Side-chain swaps in a minibinder against a VapC family toxin

The starting design was a 94-residue helical minibinder, modelled against a type II toxin-antitoxin system VapC family toxin from Pseudonocardia.

Target sequence: MTDIEVVIDTSVLVKWLHADNETEVAEPRVIREAHREGRLTAYILDVTPYELGNMLVGSLRWAPDRVADLLDTLLVICGPPLTPAPAWRRDAATLTTEHRLSFYDASFAAAARAMGTPLISADKKLLKPDLAMTATQFVEEHGNHIRKTP

Starting binder sequence: DEEEEKEEHLEMLAELEERLKRIEEKFKKKNLSEKVRREIAKMIKVVKRMMKSLGKSIKNGDDGDDDGMSDDDIEALLDFLDDALDVIEDKLSQ

Predicted complex (target, then binder):
Amino acid sequence: MTDIEVVIDTSVLVKWLHADNETEVAEPRVIREAHREGRLTAYILDVTPYELGNMLVGSLRWAPDRVADLLDTLLVICGPPLTPAPAWRRDAATLTTEHRLSFYDASFAAAARAMGTPLISADKKLLKPDLAMTATQFVEEHGNHIRKTP
Amino acid sequence: DEEEEKEEHLEMLAELEERLKRIEEKFKKKNLSEKVRREIAKMIKVVKRMMKSLGKSIKNGDDGDDDGMSDDDIEALLDFLDDALDVIEDKLSQ
Repeated sequence: MTDIEVVIDTSVLVKWLHADNETEVAEPRVIREAHREGRLTAYILDVTPYELGNMLVGSLRWAPDRVADLLDTLLVICGPPLTPAPAWRRDAATLTTEHRLSFYDASFAAAARAMGTPLISADKKLLKPDLAMTATQFVEEHGNHIRKTP
Repeated sequence: DEEEEKEEHLEMLAELEERLKRIEEKFKKKNLSEKVRREIAKMIKVVKRMMKSLGKSIKNGDDGDDDGMSDDDIEALLDFLDDALDVIEDKLSQ
């Protein structure tokens, strides 16, 4: 139906699963629904399950076996994560230095750049240099197609 | 109240479990390549396991409740299971 492809980072993905003390929850969940219904394809990176697991178990203290089962289910929903090519890693290293990012944050940006897709993030370090856009910005830009308007 | 919400969540989960049973029946009858059959079987196993662990969390309440999971989080996980079932059904239709 559509060729819309996006990379989402962990800051957006966690909002698919958890709302407490999170801002901007509705728009990430619109993206999840659009992905489910084939109106867009949302990609995650190979490090994303590790980052999500660390947040859910380490920070939110969710039960370990539930988190393990959830991470396996995430792969059913999102399919195989993207694995960076050597060129992506080189770009990530440059972005790390240029924008004072963690290598992990830079890797999300590098993947999206290599694919020619937007990166959706809530992280100011990615938003400020325009390496990503917020879920709100993305949904408003693609609103008619992404929202299942009655 | 909390008991009413717990019962609603368990009812929603039971509905998803019944949906999975229907998916399993279709899966048994469908003529699929061996690769696709193995792939779907893995997806079904994964989803079943998550249903079991979420059900335990809902029923026990106090066992895993203080692990940071709110009622809204439970509902998001039920929606997550529904999404996974959609993916499995779509794959069965291919």

The binder lay against the target through helices 2 and 3 and the loop between them. Helix 2 ran along the target helix spanning Arg66 to Val76, and the loop reached target Trp62 and Ala63. Helix 3 covered target Leu17, Leu70 and Ile77, with acidic side chains facing target Arg32 and Arg36.

All structures and changes in binding came from computer predictions, and nothing was measured at the bench. Each mutant was built on and compared with the template, meaning the best design up to that point. Swaps always refer to binder positions.

1. L77S. Leu77, in helix 3, had rested against target Trp62 and Leu70. Predicted affinity rose, and the mutant became the template. Ser77 only grazed target Leu17 and Leu70, but binder Asp72 gained a salt bridge to target Arg29, and binder Ser57 settled against target Arg66. The smaller side chain may have let the binder seat itself better.

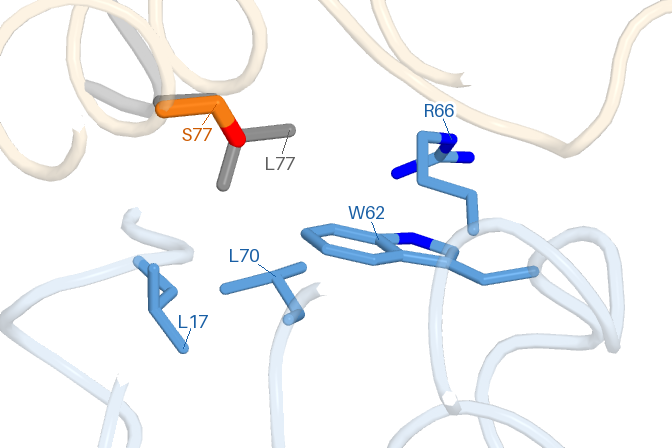
L77S beside target Leu17, Trp62, Arg66 and Leu70, with the old side chain gray, the new one orange and target residues blue. Dashes in these pictures mark polar contacts in a single prediction; only those that persist from model to model count as bonds in the text.

2. D73A. Asp73, in helix 3, had hydrogen-bonded to target His18 and lain against both it and Trp62. Predicted affinity fell sharply, and the swap was dropped. Alanine kept only the Trp62 contact, while binder Ser53, Ser57 and Met69 also lost packing. A methyl group cannot hydrogen-bond, so losing the polar link to His18 probably loosened this region.

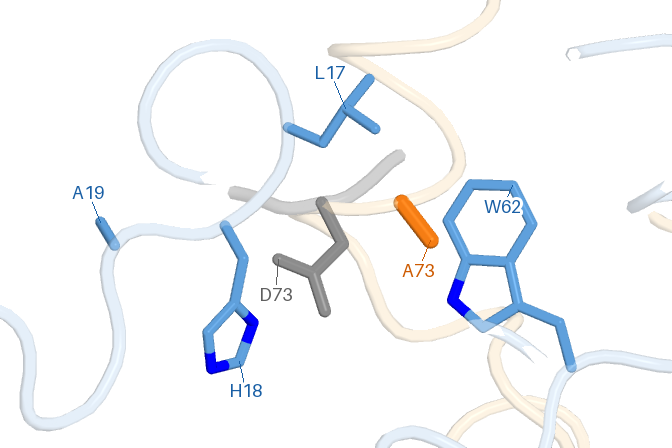
D73A with target Leu17, His18, Ala19 and Trp62.

3. D86L. Asp86, late in helix 3, had leaned on target Arg36 and formed a salt bridge with it. The swap raised predicted affinity and was carried forward. Leucine held the contact without the charge. Arginine's long hydrocarbon stem can suit a nonpolar neighbor, and with binder Asp83 already pairing with Arg36, this acid may have been dispensable.

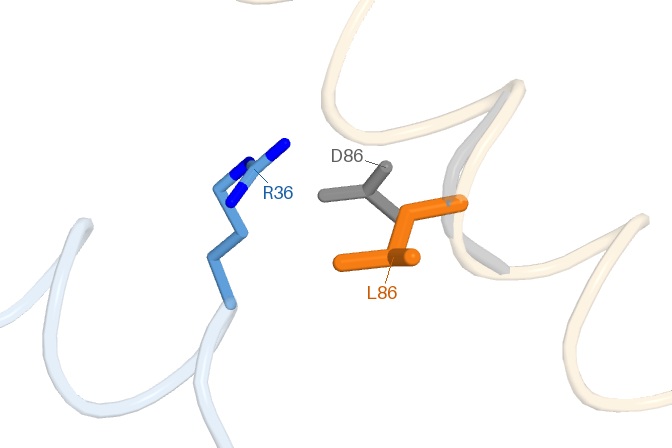
D86L next to target Arg36.

4. S53R+D83L. Ser53, in helix 2, had touched target Arg66 and hydrogen-bonded to Asp69. Asp83, in helix 3, had bridged target Arg32 and Arg36 and touched Ile77. Predicted affinity fell steeply, so the template stayed. Arg53 made salt bridges to target Asp65 and Asp69, while Leu83 kept its packing but lost both bridges. That loss may have outweighed the new pairs, though neither swap was tested alone.

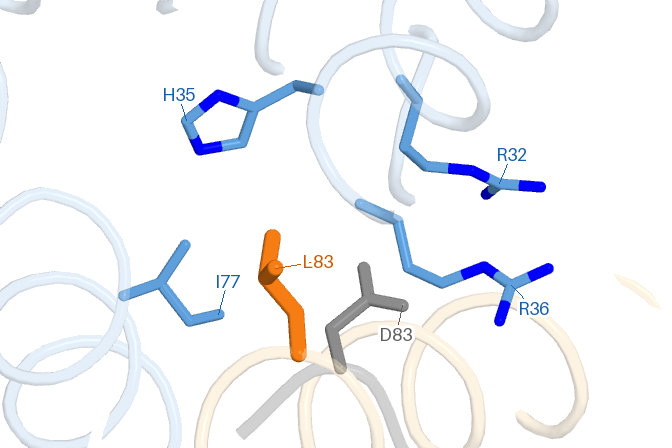
D83L among target Arg32, His35, Arg36 and Ile77.

5. S77T+A84I. In helix 3, Ser77 had just brushed target Leu70, and Ala84 had sat against target Val76. There was a large fall in predicted affinity, and the pair was discarded. The mutant could not be placed reliably on the target, leaving no contacts to interpret. Both swaps added branched bulk, so crowding by either was possible.

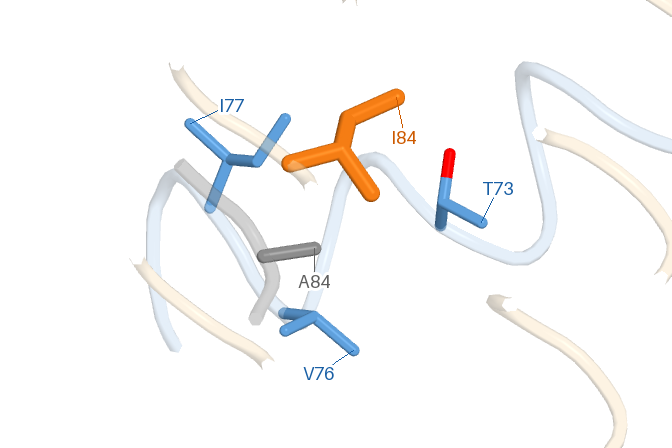
A84I with target Thr73, Val76 and Ile77.

6. M50L+D79Q. Met50, in helix 2, had lain across target Asp69, Leu70 and Thr73, while Asp79, in helix 3, had only skimmed target Arg32. Predicted affinity rose, and both swaps entered the template. Leu50 kept the same partners, Gln79 lay against Arg32, and binder Phe80 traded target Leu70 for Trp16. Glutamine's extra reach or leucine's more compact shape may have helped, but their effects could not be separated.

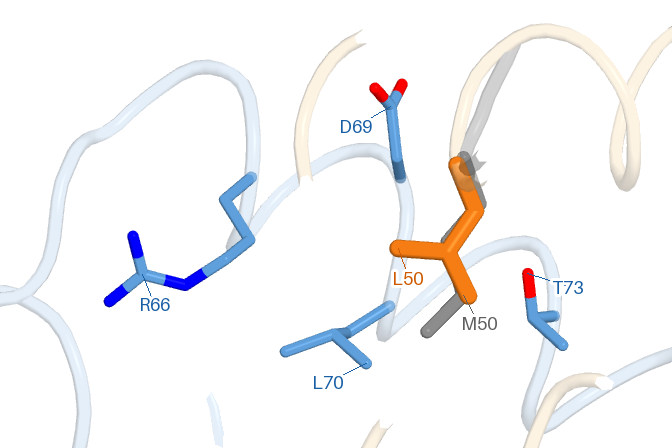
M50L facing target Arg66, Asp69, Leu70 and Thr73.

7. D66S. Asp66, in the binder's loop, had made glancing contact with target Arg61, Trp62 and Ala63. Predicted affinity held steady, and the template was retained. Serine only brushed Arg61, suggesting that the acid had contributed little.

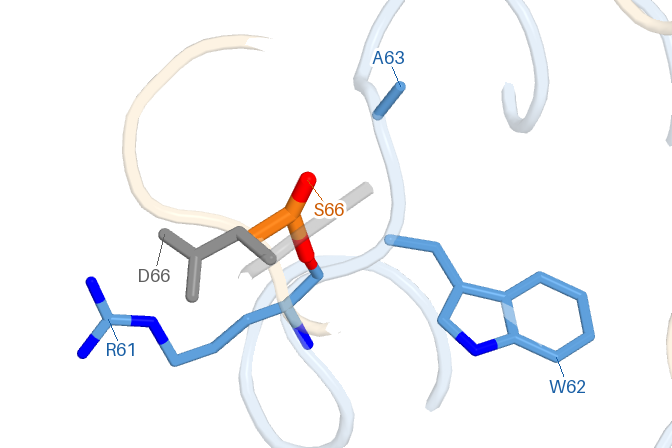
D66S near target Arg61, Trp62 and Ala63.

8. Q79W. Gln79 had rested along target Arg32. With tryptophan, predicted affinity fell, so glutamine stayed. The indole hardly met Arg32, binder Phe80 shifted from target Trp16 back to Leu70, and binder Ala84 left target Val76. A rigid ring probably followed the arginine less well than a flexible amide side chain.

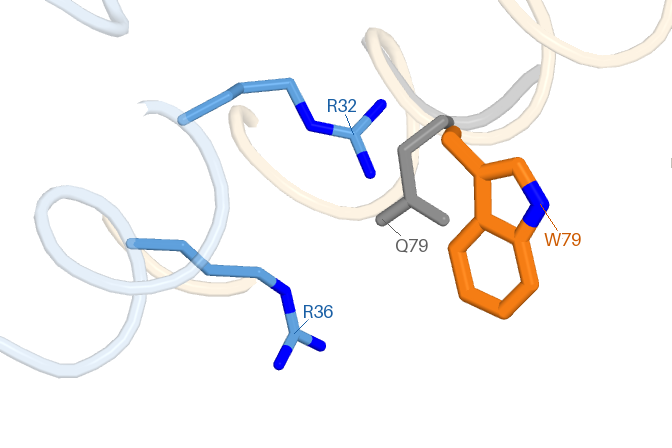
Q79W beside target Arg32 and Arg36.

9. R49K. Arg49, in helix 2, had been in faint contact with target Asp69 and Asp72. The swap left predicted affinity about level and was not adopted. Lysine kept the positive charge and still grazed Asp69, consistent with a peripheral site that accepted either base.

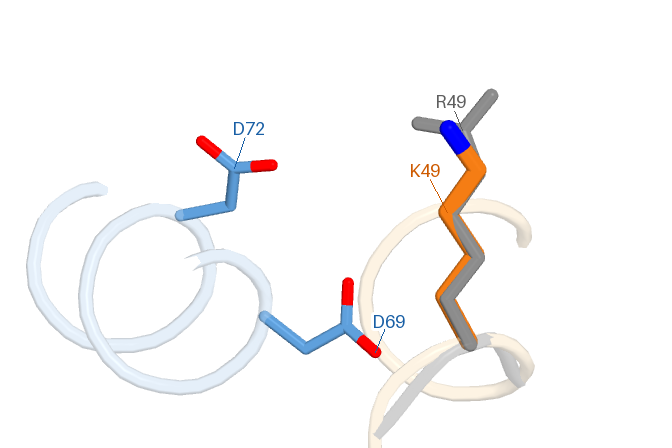
R49K with target Asp69 and Asp72.

10. D66G. The template's Asp66 had sat at the fringe of target Arg61, Trp62 and Ala63. Predicted affinity was essentially unchanged, as was the template. Glycine made no lasting target contact. Like serine, it suggested that this loop side chain mattered little.

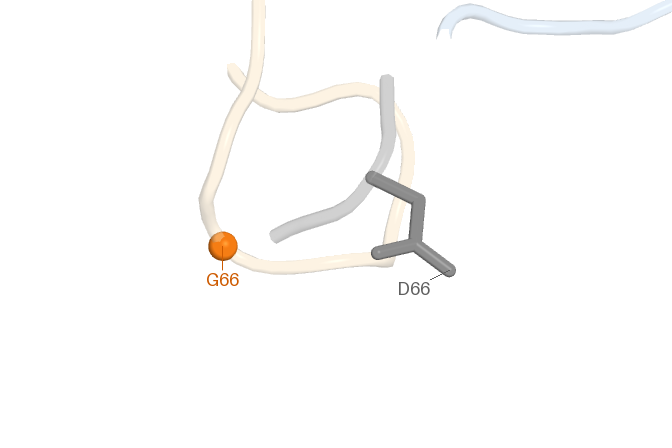
D66G, with the old binder laid onto the new pose and no target residue near enough to draw.

11. R19M. Arg19, in helix 1, had been close to the like charge of target Arg36. Predicted affinity fell, and the arginine was kept. Methionine found no steady partner. Despite new contacts elsewhere, binder Asp72 lost its bridge to target Arg29, Gln79 left target Arg32, and Val46 left target Val76. These indirect losses may have outweighed any relief from repulsion, although the contacts did not show why they arose.

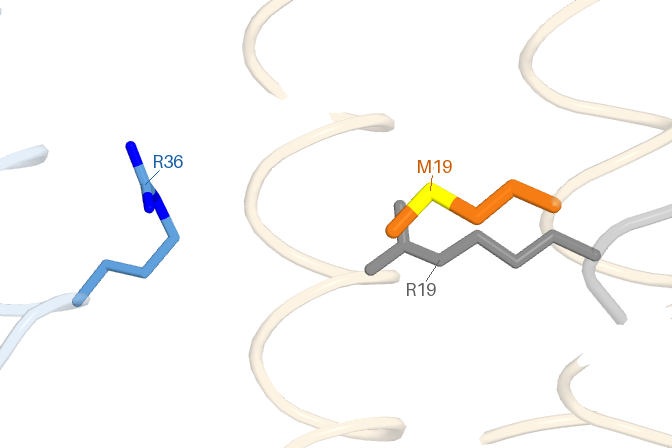
R19M near target Arg36.

12. S53T+A76F. Ser53 had touched target Arg66 and hydrogen-bonded to Asp69, and Ala76, in helix 3, had nestled against target Leu17. Predicted affinity fell a long way, and neither swap was kept. Thr53 preserved the hydrogen bond. Phe76 spread over target Leu17, His18, Ala19 and Arg29, while binder Asp72 lost its bridge to Arg29. The ring may have wedged the surfaces apart, though threonine could have shared the blame.

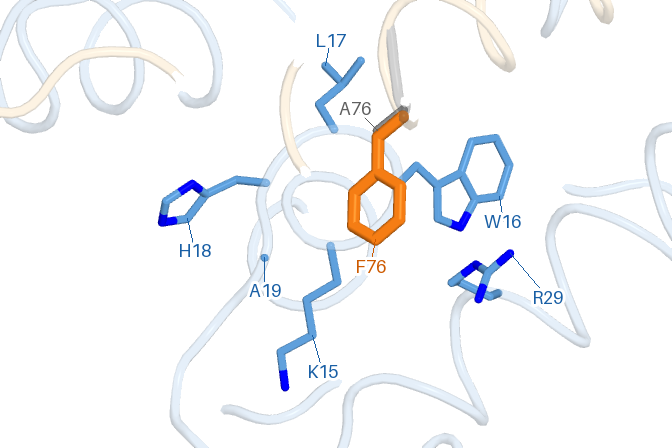
A76F among target Lys15, Trp16, Leu17, His18, Ala19 and Arg29.

13. A76I. Ala76 had touched only target Leu17. The mutant showed a steep fall in predicted affinity and was set aside. Isoleucine also reached target His18, but the salt bridges from binder Asp72 to target Arg29 and from binder Asp83 to target Arg32 disappeared. Binder Asp72 instead approached the like charge of target Asp20. This single swap strengthened the inference that position 76 had little room for bulk.

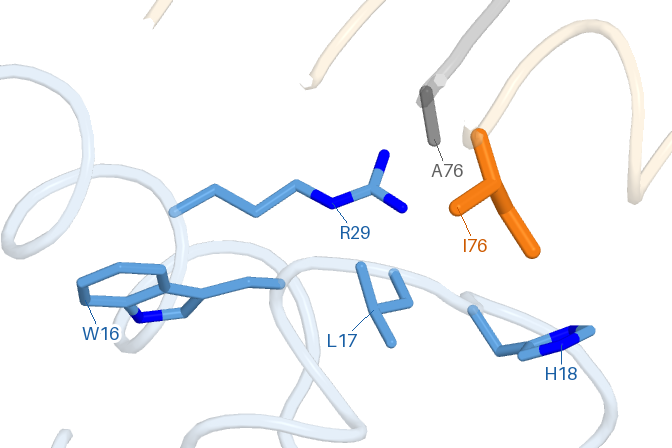
A76I with target Trp16, Leu17, His18 and Arg29.

14. V46R+D72M. Val46, in helix 2, had contacted target Asp72, Thr73 and Val76. The binder's own Asp72, in helix 3, had paired with target Arg29. Predicted affinity fell, leaving the template in place. Arg46 lost Thr73 and formed no salt bridge with target Asp72, while Met72 merely brushed target Ala19. Poorer packing, the missing Arg29 bridge or both could have been responsible.

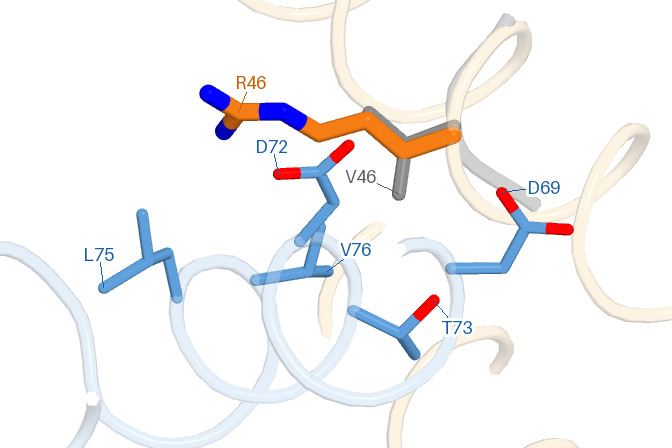
V46R facing target Asp69, Asp72, Thr73, Leu75 and Val76.

15. D83P. Asp83 had paired with target Arg32 and Arg36 and touched Ile77. Predicted affinity fell heavily, and the swap was rejected. Proline still met Arg36 and Ile77 but formed neither bridge, and binder Ser53 switched its hydrogen bond from target Asp69 to Arg66. As with leucine here, the missing charge was a likely cost, and proline may also have strained the helix.

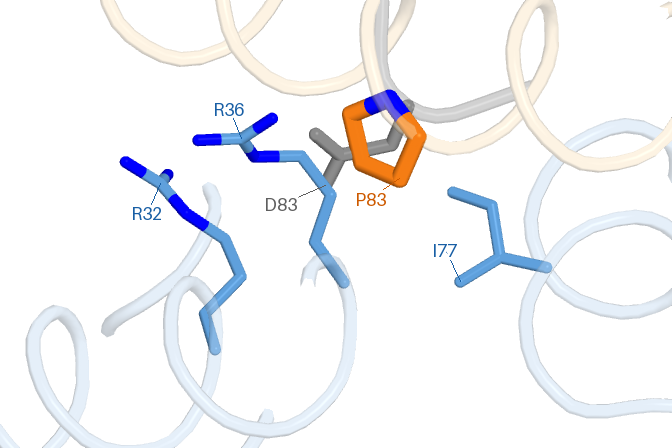
D83P with target Arg32, Arg36 and Ile77.

16. L86F. Leu86 had lain against target Arg36. Predicted affinity scarcely moved, so leucine remained. Phenylalanine made the same contact, suggesting that either nonpolar side chain could cover the arginine.

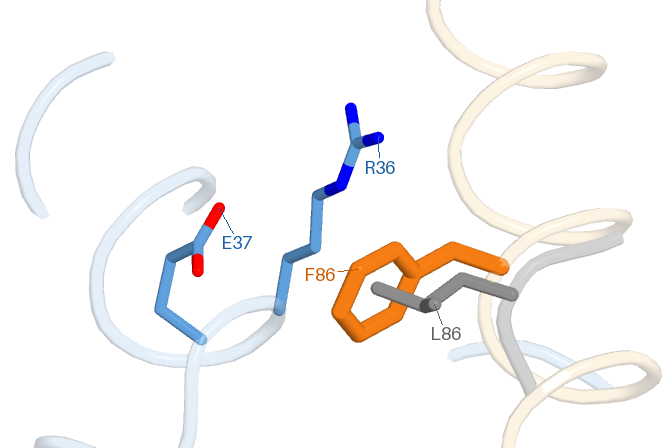
L86F beside target Arg36 and Glu37.

17. D73N+V87I. Asp73 had hydrogen-bonded to target His18 and touched Trp62, and Val87, late in helix 3, had met target Val76. Predicted affinity stayed about the same, and the template stood. Asn73 still touched His18 and Trp62, now hydrogen-bonding to target Arg66 and the backbone of Ala19, while Ile87 stayed on Val76. Given the alanine result, position 73 seemed to need polarity more than charge, although the second swap clouded that reading.

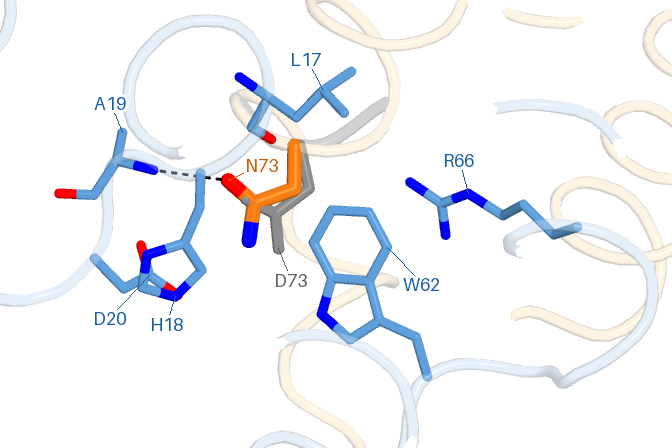
D73N among target Leu17, His18, Ala19, Asp20, Trp62 and Arg66.

The best design overall was mutant 6, which carried L77S+D86L+M50L+D79Q. Its predicted affinity was far above that of the starting design, and its interface was modelled with confidence.

Final binder sequence: DEEEEKEEHLEMLAELEERLKRIEEKFKKKNLSEKVRREIAKMIKVVKRLMKSLGKSIKNGDDGDDDGMSDDDIEASLQFLDDALLVIEDKLSQ

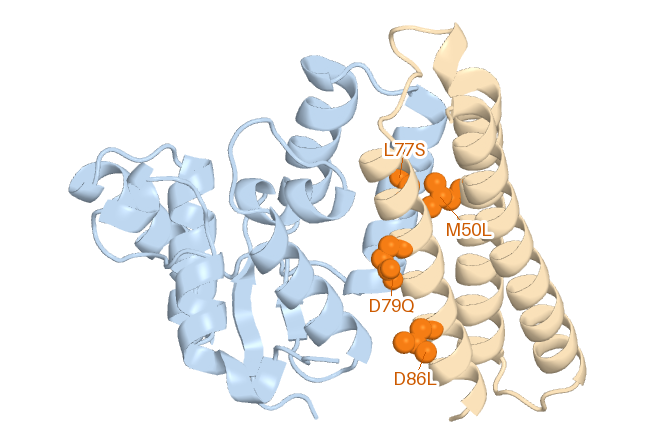
The whole final complex, with the target pale blue, the binder pale orange and side chains that differ from the start as orange spheres.

The predictions favored a nonpolar center bordered by polar links. Binder Val46, Leu50 and Phe80 surrounded target Thr73, with Phe80 also reaching Trp16, Leu17, Leu74 and Ile77, while Met43, Ala84 and Val87 covered target Val76. Around them, the favored binder had a hydrogen-bonding side chain at 73 beside target His18, an acid at 83 between target Arg32 and Arg36, and a nonpolar residue at 86 against Arg36. The best design also paired its Asp72 with target Arg29, its Gln79 with target Arg32 and its Ser53 with target Asp69. Small residues were preferred at 76 and 77, whereas 49 and 66 tolerated the swaps tried. The predictions argued against bulk at 76, tryptophan at 79, alanine at 73, proline at 83 and methionine at 19.